Antibody substitutions against the RNA-binding protein KhpA

The site on KhpA posed a mixed chemical problem. Its largely helical surface placed nonpolar side chains, many of them small alanines, beside positively charged arginine and lysine, so an antibody Fv had to cover a greasy patch while accommodating nearby charges. All structures and binding outcomes described here were computed, not measured.

Target sequence: MTDQHLEDLIVHIVTPLVDHPDDIRVIREETDQKIALRLSVHKSDTGKVIGKQGRTAKAIRTAVFAAGVQSSKKVQFEIFD

Starting design: VH: QVQLVQSGAEVKKPGSSVKVSCKASGGTFLIIMDSWVRQAPGQGLEYLGWILFNFGFTKYNEKFKGRVTITADKSTSTAYMELSSLRSEDTAVYYCARGPESDDEDVPYLDYWGQGTMVTVSS VL: DVVMTQSPLSLPVTLGQPASISCRSSQSLLDYDGEYALYWFQQRPGQSPRRLIYKASNRDSGVPDRFSGSGSGTDFTLKISRVEAEDVGVYYCMQALGGSITFGQGTKLEIK

Computed backbone of the complex, before any changes:
């Protein structure tokens, strides 16, 4: 019913942070037990999404975990190189 | 250093709606969870919902599904909570609250509180 | 939904003596990062709540060191080593597992 909100949320947060928004990809892998979300961006934008001392990535991760409680499955979030 | 200032007390009739504002000063976080909590006279704290201030994503307490709407206006640094179809049991102090002052903290919940807004629902 | 249960609901204490407040959740509060999504708040008479403890055991800035939090899984405790007059008020535990927030009923601490 509303399972696309996490991907859309990630894209919405990341879009203003990057120079190449068309290269944003969120890959969803789902099992009976978990939902794994993997973000990739243009390689020149990776540092922008991670932020100083990882602070931006940590903030995005916190928002994704908070948004995901509506699922009966555990939510995982990773940023790819 | 974050200050949250809420709108003034309101007296409402049953069946009407109320919209409480929460204006922030200070803070520059990317991820800001503006949460709303109420407290009926002599009672405990009850969660209503939160909004990601800069992005508009909301999450609500199921008890209030359909009656609570939380919005944000980035241009005025103000969040709003609207409660519709008011009943006498909705008489309470309504608080807004936000997470930490710094993005070095990974704890987004209820660190800074507004002063509260008394909403009285009476016929 | 996660149910949060505090005990006692009323806690009269003699000045200078220790106080202990229990909070129990209907399910484990361990999040994906290995932290407990359990928080403690103090509300003095006539005031907004104030956060004291985050992630079960971490004291917020400006909170006196006589306050401590402990626990794991479903059982958590707030301790005050020596109660002072300014500690009068209502104490709440709160769970925030996955952004879904539930408060305990509150524990009223009074000086007897």
């Amino acid at each position: 019913m509303t399972d696309q909100h996490l991907e859309d949320l990630i894209v919405h947060i990341v879009t203003p942070l990057v120079d190449h928004p068309d290269d944003i990809r969120v890959i969803r892998e789902e099992t009976d037990q978990k939902i794994a979300l993997r973000l990739s961006v243009h390689k020149s934008d990776t540092g922008k999404v991670i932020g100083k001392q990882g602070r931006t990535a940590k903030a995005i991760r916190t928002a994704v975990f908070a948004a995901g409680v509506q699922s009966s499955k555990k939510v995982q979030f990773e940023i790819f190189d | 250093q974050v200050q949250l200032v809420q709108s003034g007390a309101e007296v409402k009739k049953p069946g009407s709606s109320v919209k409480v504002s929460c204006k922030a000063s200070g803070g520059t976080f990317l991820i800001i969870m503006d949460s709303w909590v109420r407290q009926a006279p002599g009672q405990g704290l009850e969660y209503l919902g939160w909004i990601l201030f800069n992005f508009g994503f909301t999450k609500y307490n199921e008890k209030f599904k359909g009656r609570v709407t939380i919005t944000a206006d980035k241009s005025t640094s103000t969040a709003y909570m609207e409660l519709s179809s008011l009943r006498s049991e909705d008489t309470a102090v309504y608080y807004c609250a936000r997470g930490p002052e710094s993005d070095d903290e990974d704890v987004p919940y209820l660190d800074y509180w507004g002063q509260g807004t008394m909403v009285t629902v009476s016929s | 939904d996660v149910v949060m249960t505090q005990s006692p609901l009323s806690l009269p204490v003699t000045l200078g003596q220790p106080a202990s407040i229990s909070c129990r959740s209907s399910q484990s509060l361990l999040d994906y990062d290995g932290e407990y999504a359990l928080y403690w708040f103090q509300q003095r008479p006539g005031q907004s709540p104030r956060r004291l403890i985050y992630k079960a055991s971490n004291r917020d800035s400006g909170v006196p060191d006589r306050f401590s939090g402990s626990g794991s899984g479903t059982d958590f405790t707030l301790k005050i080593s020596r109660v002072e007059a300014e500690d009068v008020g209502v104490y709440y535990c709160m769970q925030a597992l996955g952004g879904s927030i539930t408060f305990g009923q509150g524990t009223k601490l009074e000086i007897k």

Binder residues carry H: (heavy chain) or L: (light chain), and unprefixed residues belong to the target. Numbering is sequential along each chain, not by an antibody scheme.

At the start, H:Ile31 in CDR-H1 and H:Trp50, H:Leu52, H:Phe55 and H:Phe57 in CDR-H2 covered the nonpolar patch. H:Lys59 hydrogen-bonded to the Ala66 backbone, H:Asp103 and H:Asp104 formed salt bridges with Arg55, and L:Asp33 paired with Arg61.

1. After H:p.Glu101Leu + H:p.Leu110Met + L:p.Gly98Gln, the binder was predicted to bind far more tightly than the starting design. H:Glu101 had made no stable contact, whereas leucine settled against Ala59 and Thr62, whose methyl groups suit a nonpolar partner. H:Met110 stayed off the target like its predecessor, L:Gln98 only grazed Phe65 and Ala66, and H:Asp103 lost its salt bridge. The leucine seemed the likeliest contributor, but was not tested alone. All three substitutions were carried forward.

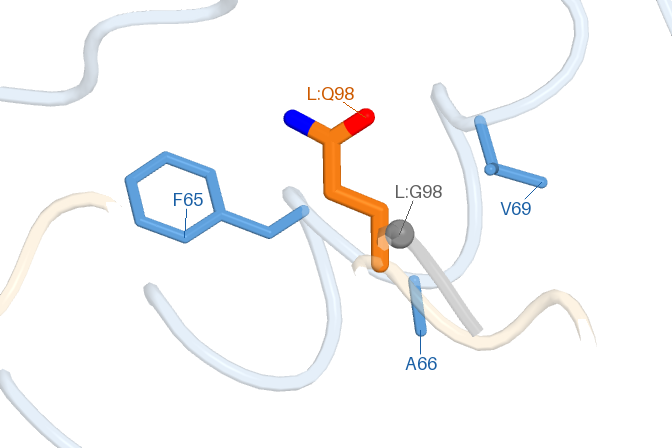
L:p.Gly98Gln is shown near Phe65, Ala66 and Val69, with the old residue gray, the new one orange and target residues blue. Throughout, dashed lines are the polar contacts of just the one model drawn; only those that persist from model to model count as bonds in the text.

2. Swapped into the best design so far, H:p.Phe55Trp + L:p.Asp33Ala severely impaired predicted binding. Tryptophan gained a hydrogen bond to the His12 backbone but let go of Leu9, while H:Leu30, H:Ile31 and H:Phe57 each lost some packing, perhaps displaced by the larger ring. Alanine removed the salt bridge to Arg61. Either change could have been responsible, and neither was kept.

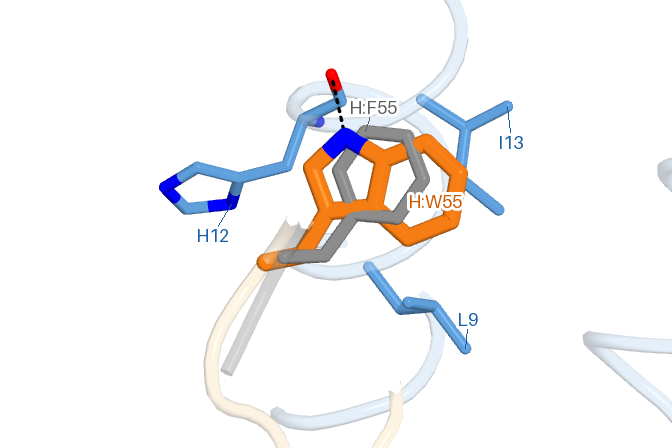
H:p.Phe55Trp is shown with Leu9, His12 and Ile13.

3. The H:p.Lys59Tyr + H:p.Asp104Tyr + L:p.Gly99Met variant had lower modelled affinity than the best design so far. H:Lys59 had hydrogen-bonded to the Ala66 and Ala67 backbone, whereas tyrosine rested on Val69. H:Tyr104 gave up the Arg55 salt bridge. L:Met99 added contact with Ala66 and Val69, apparently too little to compensate, and the set was dropped.

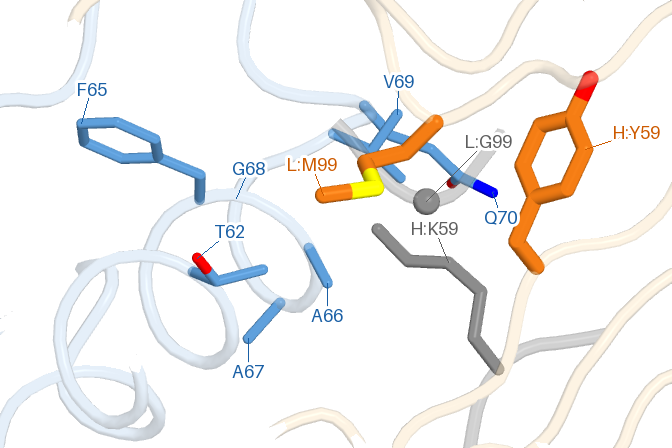
H:p.Lys59Tyr + L:p.Gly99Met is shown near Ala66, Ala67, Val69 and Gln70.

4. With H:p.Phe57Ile + H:p.Lys59Phe + H:p.Tyr109Val, the binder was expected to bind much less readily. The smaller H:Ile57 retained Leu9 but no longer reached Ala67. H:Phe59, lacking a side-chain donor, lost the backbone hydrogen bonds, and H:Val109 lost a faint contact with Ala66. Together they probably loosened the hold on this end of the helix. None was retained.

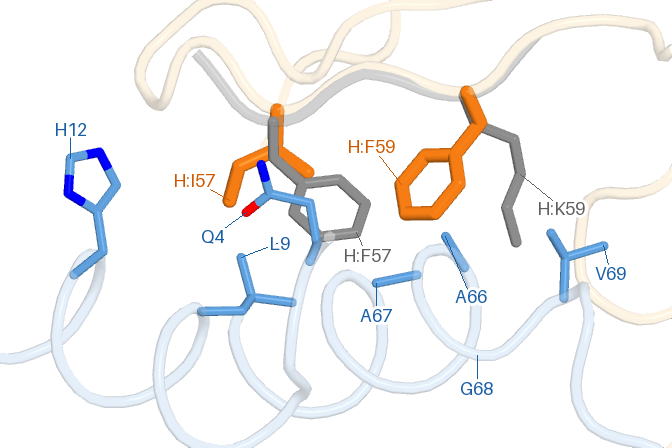
H:p.Phe57Ile + H:p.Lys59Phe is shown near Leu9, Ala66, Ala67 and Val69.

5. The binding prediction for L:p.Asp33Tyr + L:p.Gln98Phe was a loss. Tyrosine lay against Arg61 and hydrogen-bonded to it, replacing the salt bridge, while phenylalanine found Val69. A neutral partner may have served arginine less well than a carboxylate did, though the effects were not separated. Both were discarded.

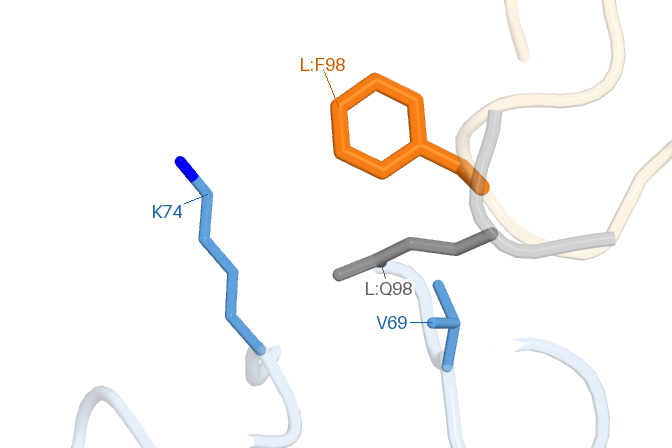
L:p.Gln98Phe is shown with Val69 and Lys74, the old binder laid onto the new pose.

6. For H:p.Leu101Phe + H:p.Asp103Ser + L:p.Ser100Arg, computed binding deteriorated sharply relative to the best design so far. H:Leu101 had fitted against Ala59 and Thr62, H:Asp103 had hydrogen-bonded to Thr56, and L:Ser100 had lacked a stable partner. The variant could not be placed reliably on the target, so its contacts offered no explanation. It was set aside.

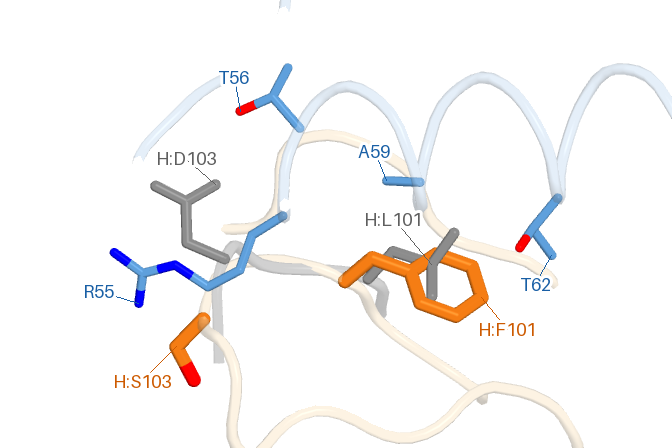
H:p.Leu101Phe + H:p.Asp103Ser is shown with Arg55, Thr56, Ala59 and Thr62.

7. After H:p.Ile31Leu + L:p.Glu35Asp, the binder was predicted to bind more loosely. Leucine preserved the contacts with Ile13, Ala59 and Ile60. Aspartate, a methylene shorter than glutamate, lost the salt bridge to Lys58, suggesting that reach mattered as well as charge. The pair was not kept.

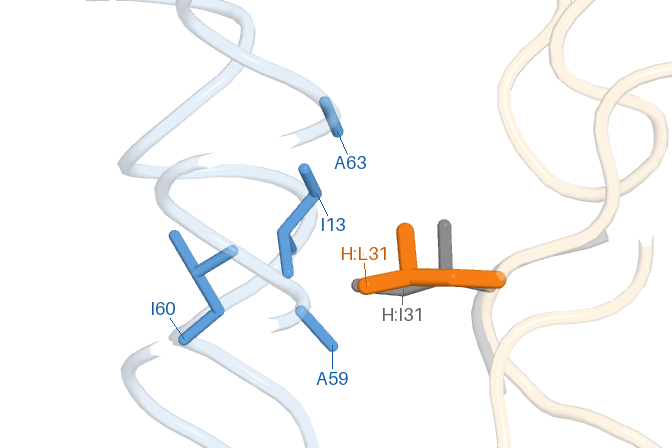
H:p.Ile31Leu is shown with Ile13, Ala59, Ile60 and Ala63.

8. Introduced into the best design so far, H:p.Lys59Leu + L:p.Gln98Trp greatly impaired modelled binding. Leucine still touched Gln70 but could not reproduce lysine's hydrogen bonds. Tryptophan leaned on Phe65, while contacts elsewhere with Leu9, Arg55 and Lys58 disappeared. Added aromatic surface seemingly failed to offset these losses, and both substitutions were dropped.

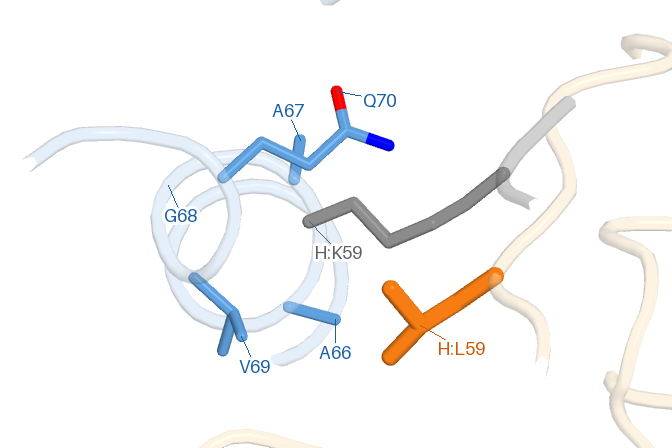
H:p.Lys59Leu is shown beside the stretch from Ala66 to Gln70.

9. The predicted affinity of H:p.Phe55Met + L:p.Gly99Asn was far lower than that of the best design so far. The H:Phe55 ring had spanned Leu9, His12 and Ile13, and L:Gly99 had just brushed Ala66. No trustworthy pose emerged, which left the cause uncertain. Neither substitution went forward.

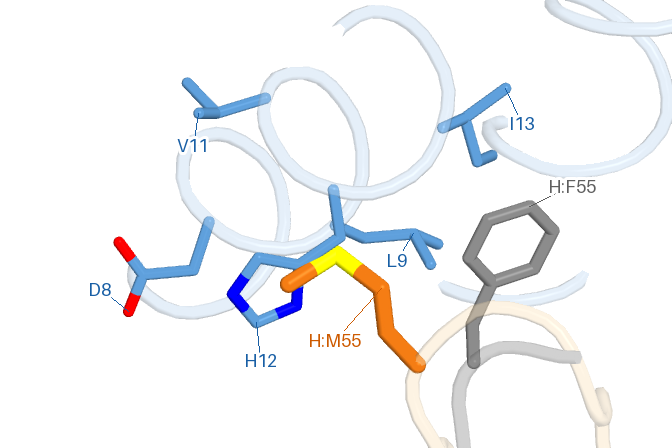
H:p.Phe55Met is shown near Leu9, His12 and Ile13, the variant laid onto the earlier design's pose.

10. Carrying H:p.Phe57Leu + H:p.Lys59Gly + H:p.Asp104Asn, the binder was expected to bind far less readily. Leucine kept both Leu9 and Ala67, but glycine removed all of lysine's contacts, and neutral asparagine only skimmed Arg55. H:Ile31 also left Ile13. The missing polar interactions were a plausible cause, and the set was discarded.

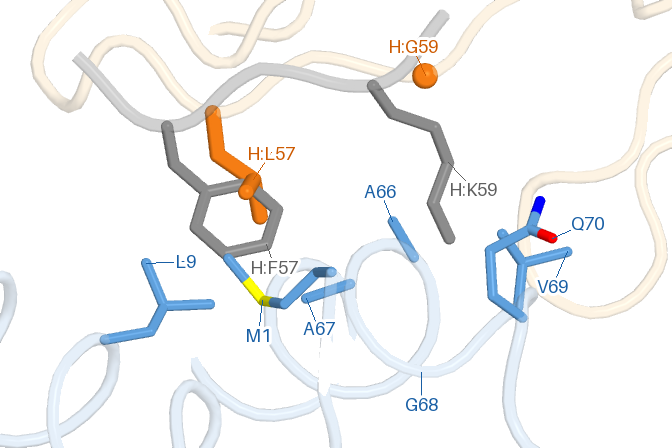
H:p.Phe57Leu + H:p.Lys59Gly is shown near Leu9, Ala66, Ala67 and Gln70.

11. The computed result for H:p.Pro108His + L:p.Gln98Met was a large loss of binding. Proline's compact ring had rested on Thr62, whereas histidine found no lasting partner. Methionine met Phe65, but H:Asp104 lost its bridge to Arg55 and H:Asp106 its packing against Lys58, hinting that proline had helped shape CDR-H3. Neither change was kept.

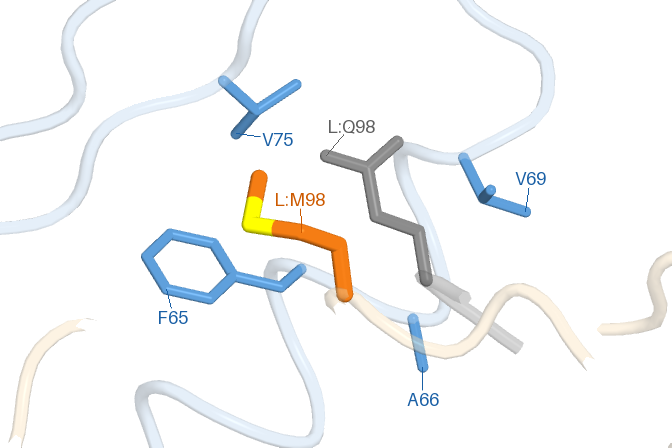
L:p.Gln98Met is shown with Phe65, Ala66, Val69 and Val75.

12. For H:p.Pro100Val + H:p.Asp111Ala, predicted binding improved relative to the best design so far. Neither position made stable target contact before or after, and both the H:Asp104 bridge to Arg55 and the packing of H:Asp106 against Lys58 were lost. The contacts therefore did not explain the gain, although changes near the base of CDR-H3 may have altered how the loop sat. Both substitutions were carried forward.

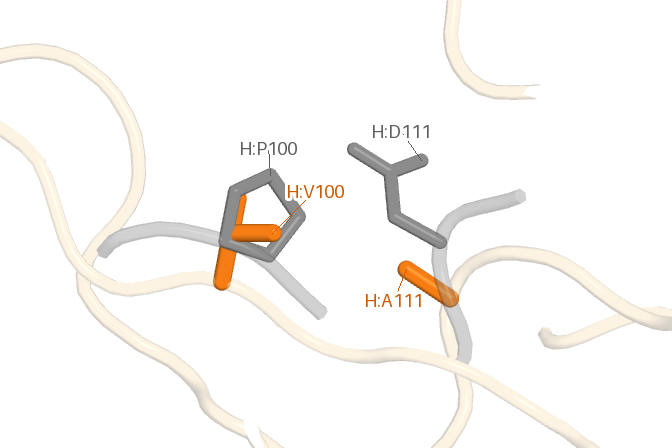
H:p.Pro100Val + H:p.Asp111Ala is shown with no target residue close enough to draw.

13. After H:p.Leu30Ile + H:p.Phe55Tyr + L:p.Asp33Glu, the binder was modelled as binding more loosely. H:Ile30 touched Thr56 instead of Ile13 and Leu17, and H:Tyr55 lost Leu9. L:Glu33 preserved the Arg61 salt bridge and added contact with Phe65, so poorer coverage of the nonpolar patch seemed the likelier cause. The set was dropped.

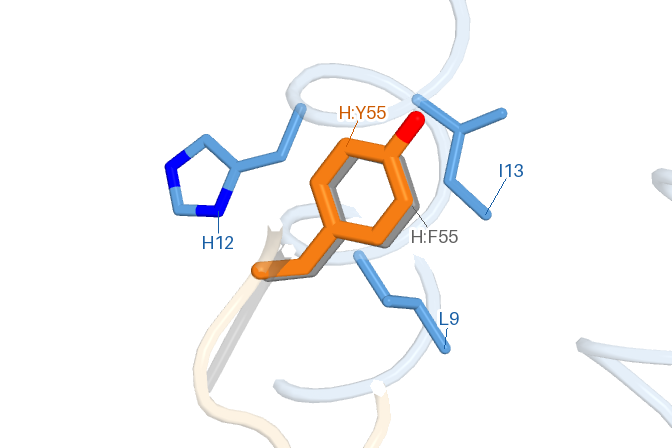
H:p.Phe55Tyr is shown with Leu9, His12 and Ile13.

14. Placed in the best design so far, H:p.Leu30Phe + H:p.Tyr109Leu + L:p.Gln98Tyr strongly impaired predicted binding. H:Phe30 added Pro16 to its predecessor's partners, but H:Leu109 lost the light touch on Ala66. L:Gln98 had by then settled on Val69, whereas tyrosine merely grazed Phe65. H:Phe57, H:Lys59 and H:Leu101 also lost contacts, suggesting a poorer fit along the helix from Thr62 to Ala67. Nothing was retained.

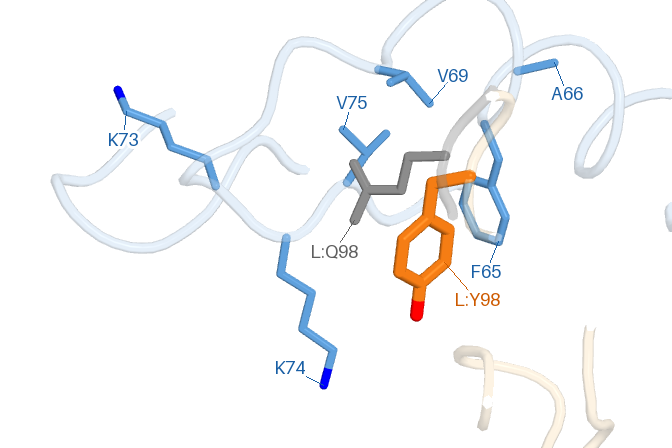
L:p.Gln98Tyr is shown near Phe65, Ala66 and Val69.

15. The H:p.Asp106Thr + L:p.Gly99Phe variant had lower computed affinity than the best design so far. Threonine touched Lys58 but lacked the charge for aspartate's salt bridge. Despite its bulk, phenylalanine made only a glancing contact with Gln70, and H:Lys59 lost its hydrogen bond to Ala66. Either polar loss could have contributed, and the pair was set aside.

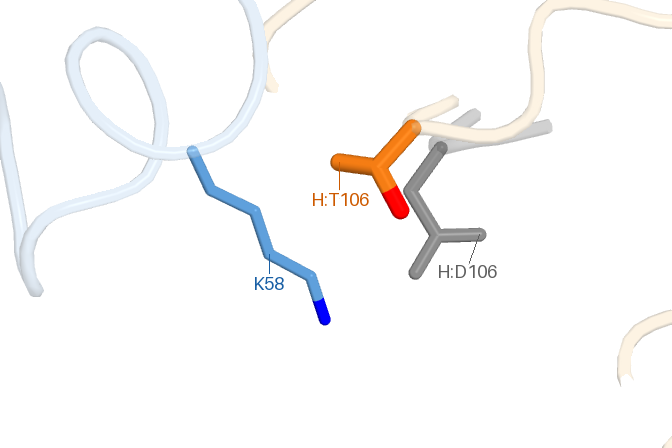
H:p.Asp106Thr is shown with Lys58.

16. With H:p.Phe55Tyr + H:p.Phe57Tyr, the binder was expected to bind less readily. Both rings kept their partners, and H:Tyr57 also reached Gln4 and hydrogen-bonded to the His5 backbone. However, the H:Lys59 bond to Ala66 disappeared. That loss, or the cost of putting hydroxyl groups beside a nonpolar surface, may have outweighed the additions. Neither tyrosine was kept.

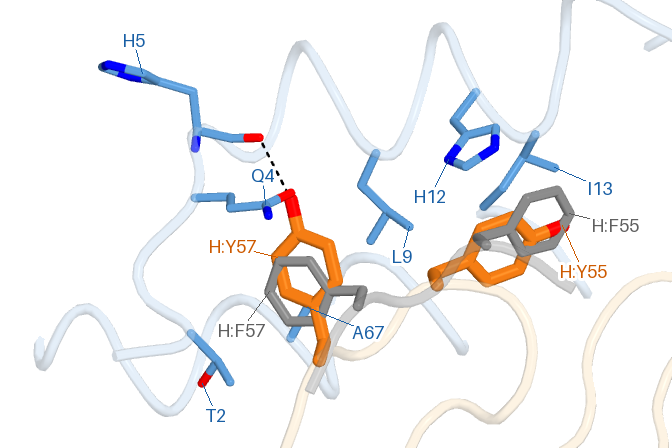
H:p.Phe55Tyr + H:p.Phe57Tyr is shown near Gln4, His5, Leu9, His12, Ile13 and Ala67.

17. The binding prediction for H:p.Asp103Arg + L:p.Gln98Arg was essentially no change. H:Arg103 kept the backbone hydrogen bond to Arg55 and lay against that residue despite their like charges. L:Arg98 left Val69 and brushed Phe65 and Ala66, while L:Asp33 and L:Glu35 lost their salt bridges. The contacts did not show why this was tolerated, and the best design so far stayed in place.

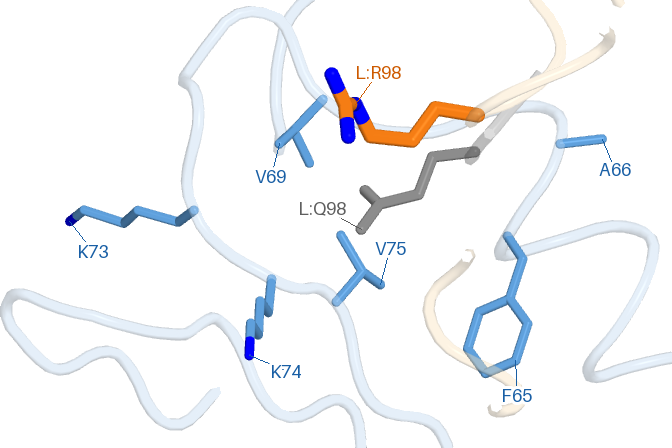
L:p.Gln98Arg is shown near Phe65, Ala66 and Val69.

The best design overall came from trial 12 and carried H:p.Pro100Val + H:p.Glu101Leu + H:p.Leu110Met + H:p.Asp111Ala + L:p.Gly98Gln. It was predicted to bind far better than the start, with a confidently modelled interface.

Final design: VH: QVQLVQSGAEVKKPGSSVKVSCKASGGTFLIIMDSWVRQAPGQGLEYLGWILFNFGFTKYNEKFKGRVTITADKSTSTAYMELSSLRSEDTAVYYCARGVLSDDEDVPYMAYWGQGTMVTVSS VL: DVVMTQSPLSLPVTLGQPASISCRSSQSLLDYDGEYALYWFQQRPGQSPRRLIYKASNRDSGVPDRFSGSGSGTDFTLKISRVEAEDVGVYYCMQALQGSITFGQGTKLEIK

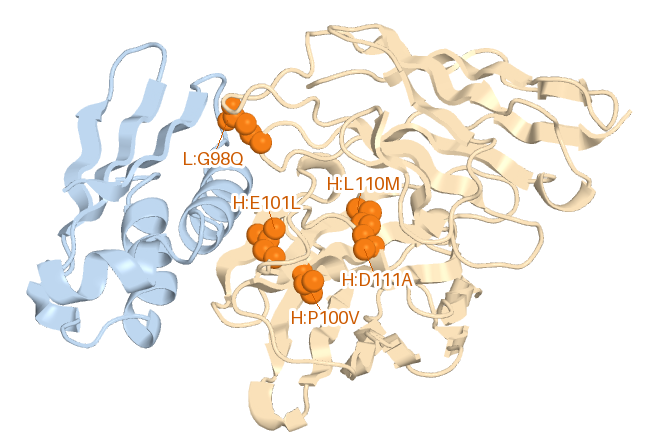
The final complex is shown with the target pale blue, the binder pale orange and side chains that differ from the start as orange spheres.

The predictions favored a nonpolar core: aliphatic H:Leu30 and H:Ile31 around Ile13, H:Leu52, H:Phe55 and H:Phe57 around Leu9, and H:Trp50 over Ala66 and Ala67. H:Leu101 and H:Pro108 extended it to Thr62, and L:Tyr32 covered Phe65. Around this core they favored a hydrogen-bond donor, H:Lys59, for the Ala66 backbone, and acids with enough reach: L:Asp33 for Arg61, and L:Glu35 and H:Asp106 for Lys58. Salt bridges to Arg55 appeared dispensable, and the nonpolar pair H:Val100 and H:Ala111 helped without stable target contact.

The predictions disfavored every variant that replaced H:Phe55, H:Phe57 or H:Lys59, put an aromatic residue or methionine in place of L:Gln98, or enlarged L:Gly99. Those substitutions always came with others, so their individual costs remained inferences. Across them, extra bulk at the edge generally failed to repay lost core packing or polar contacts.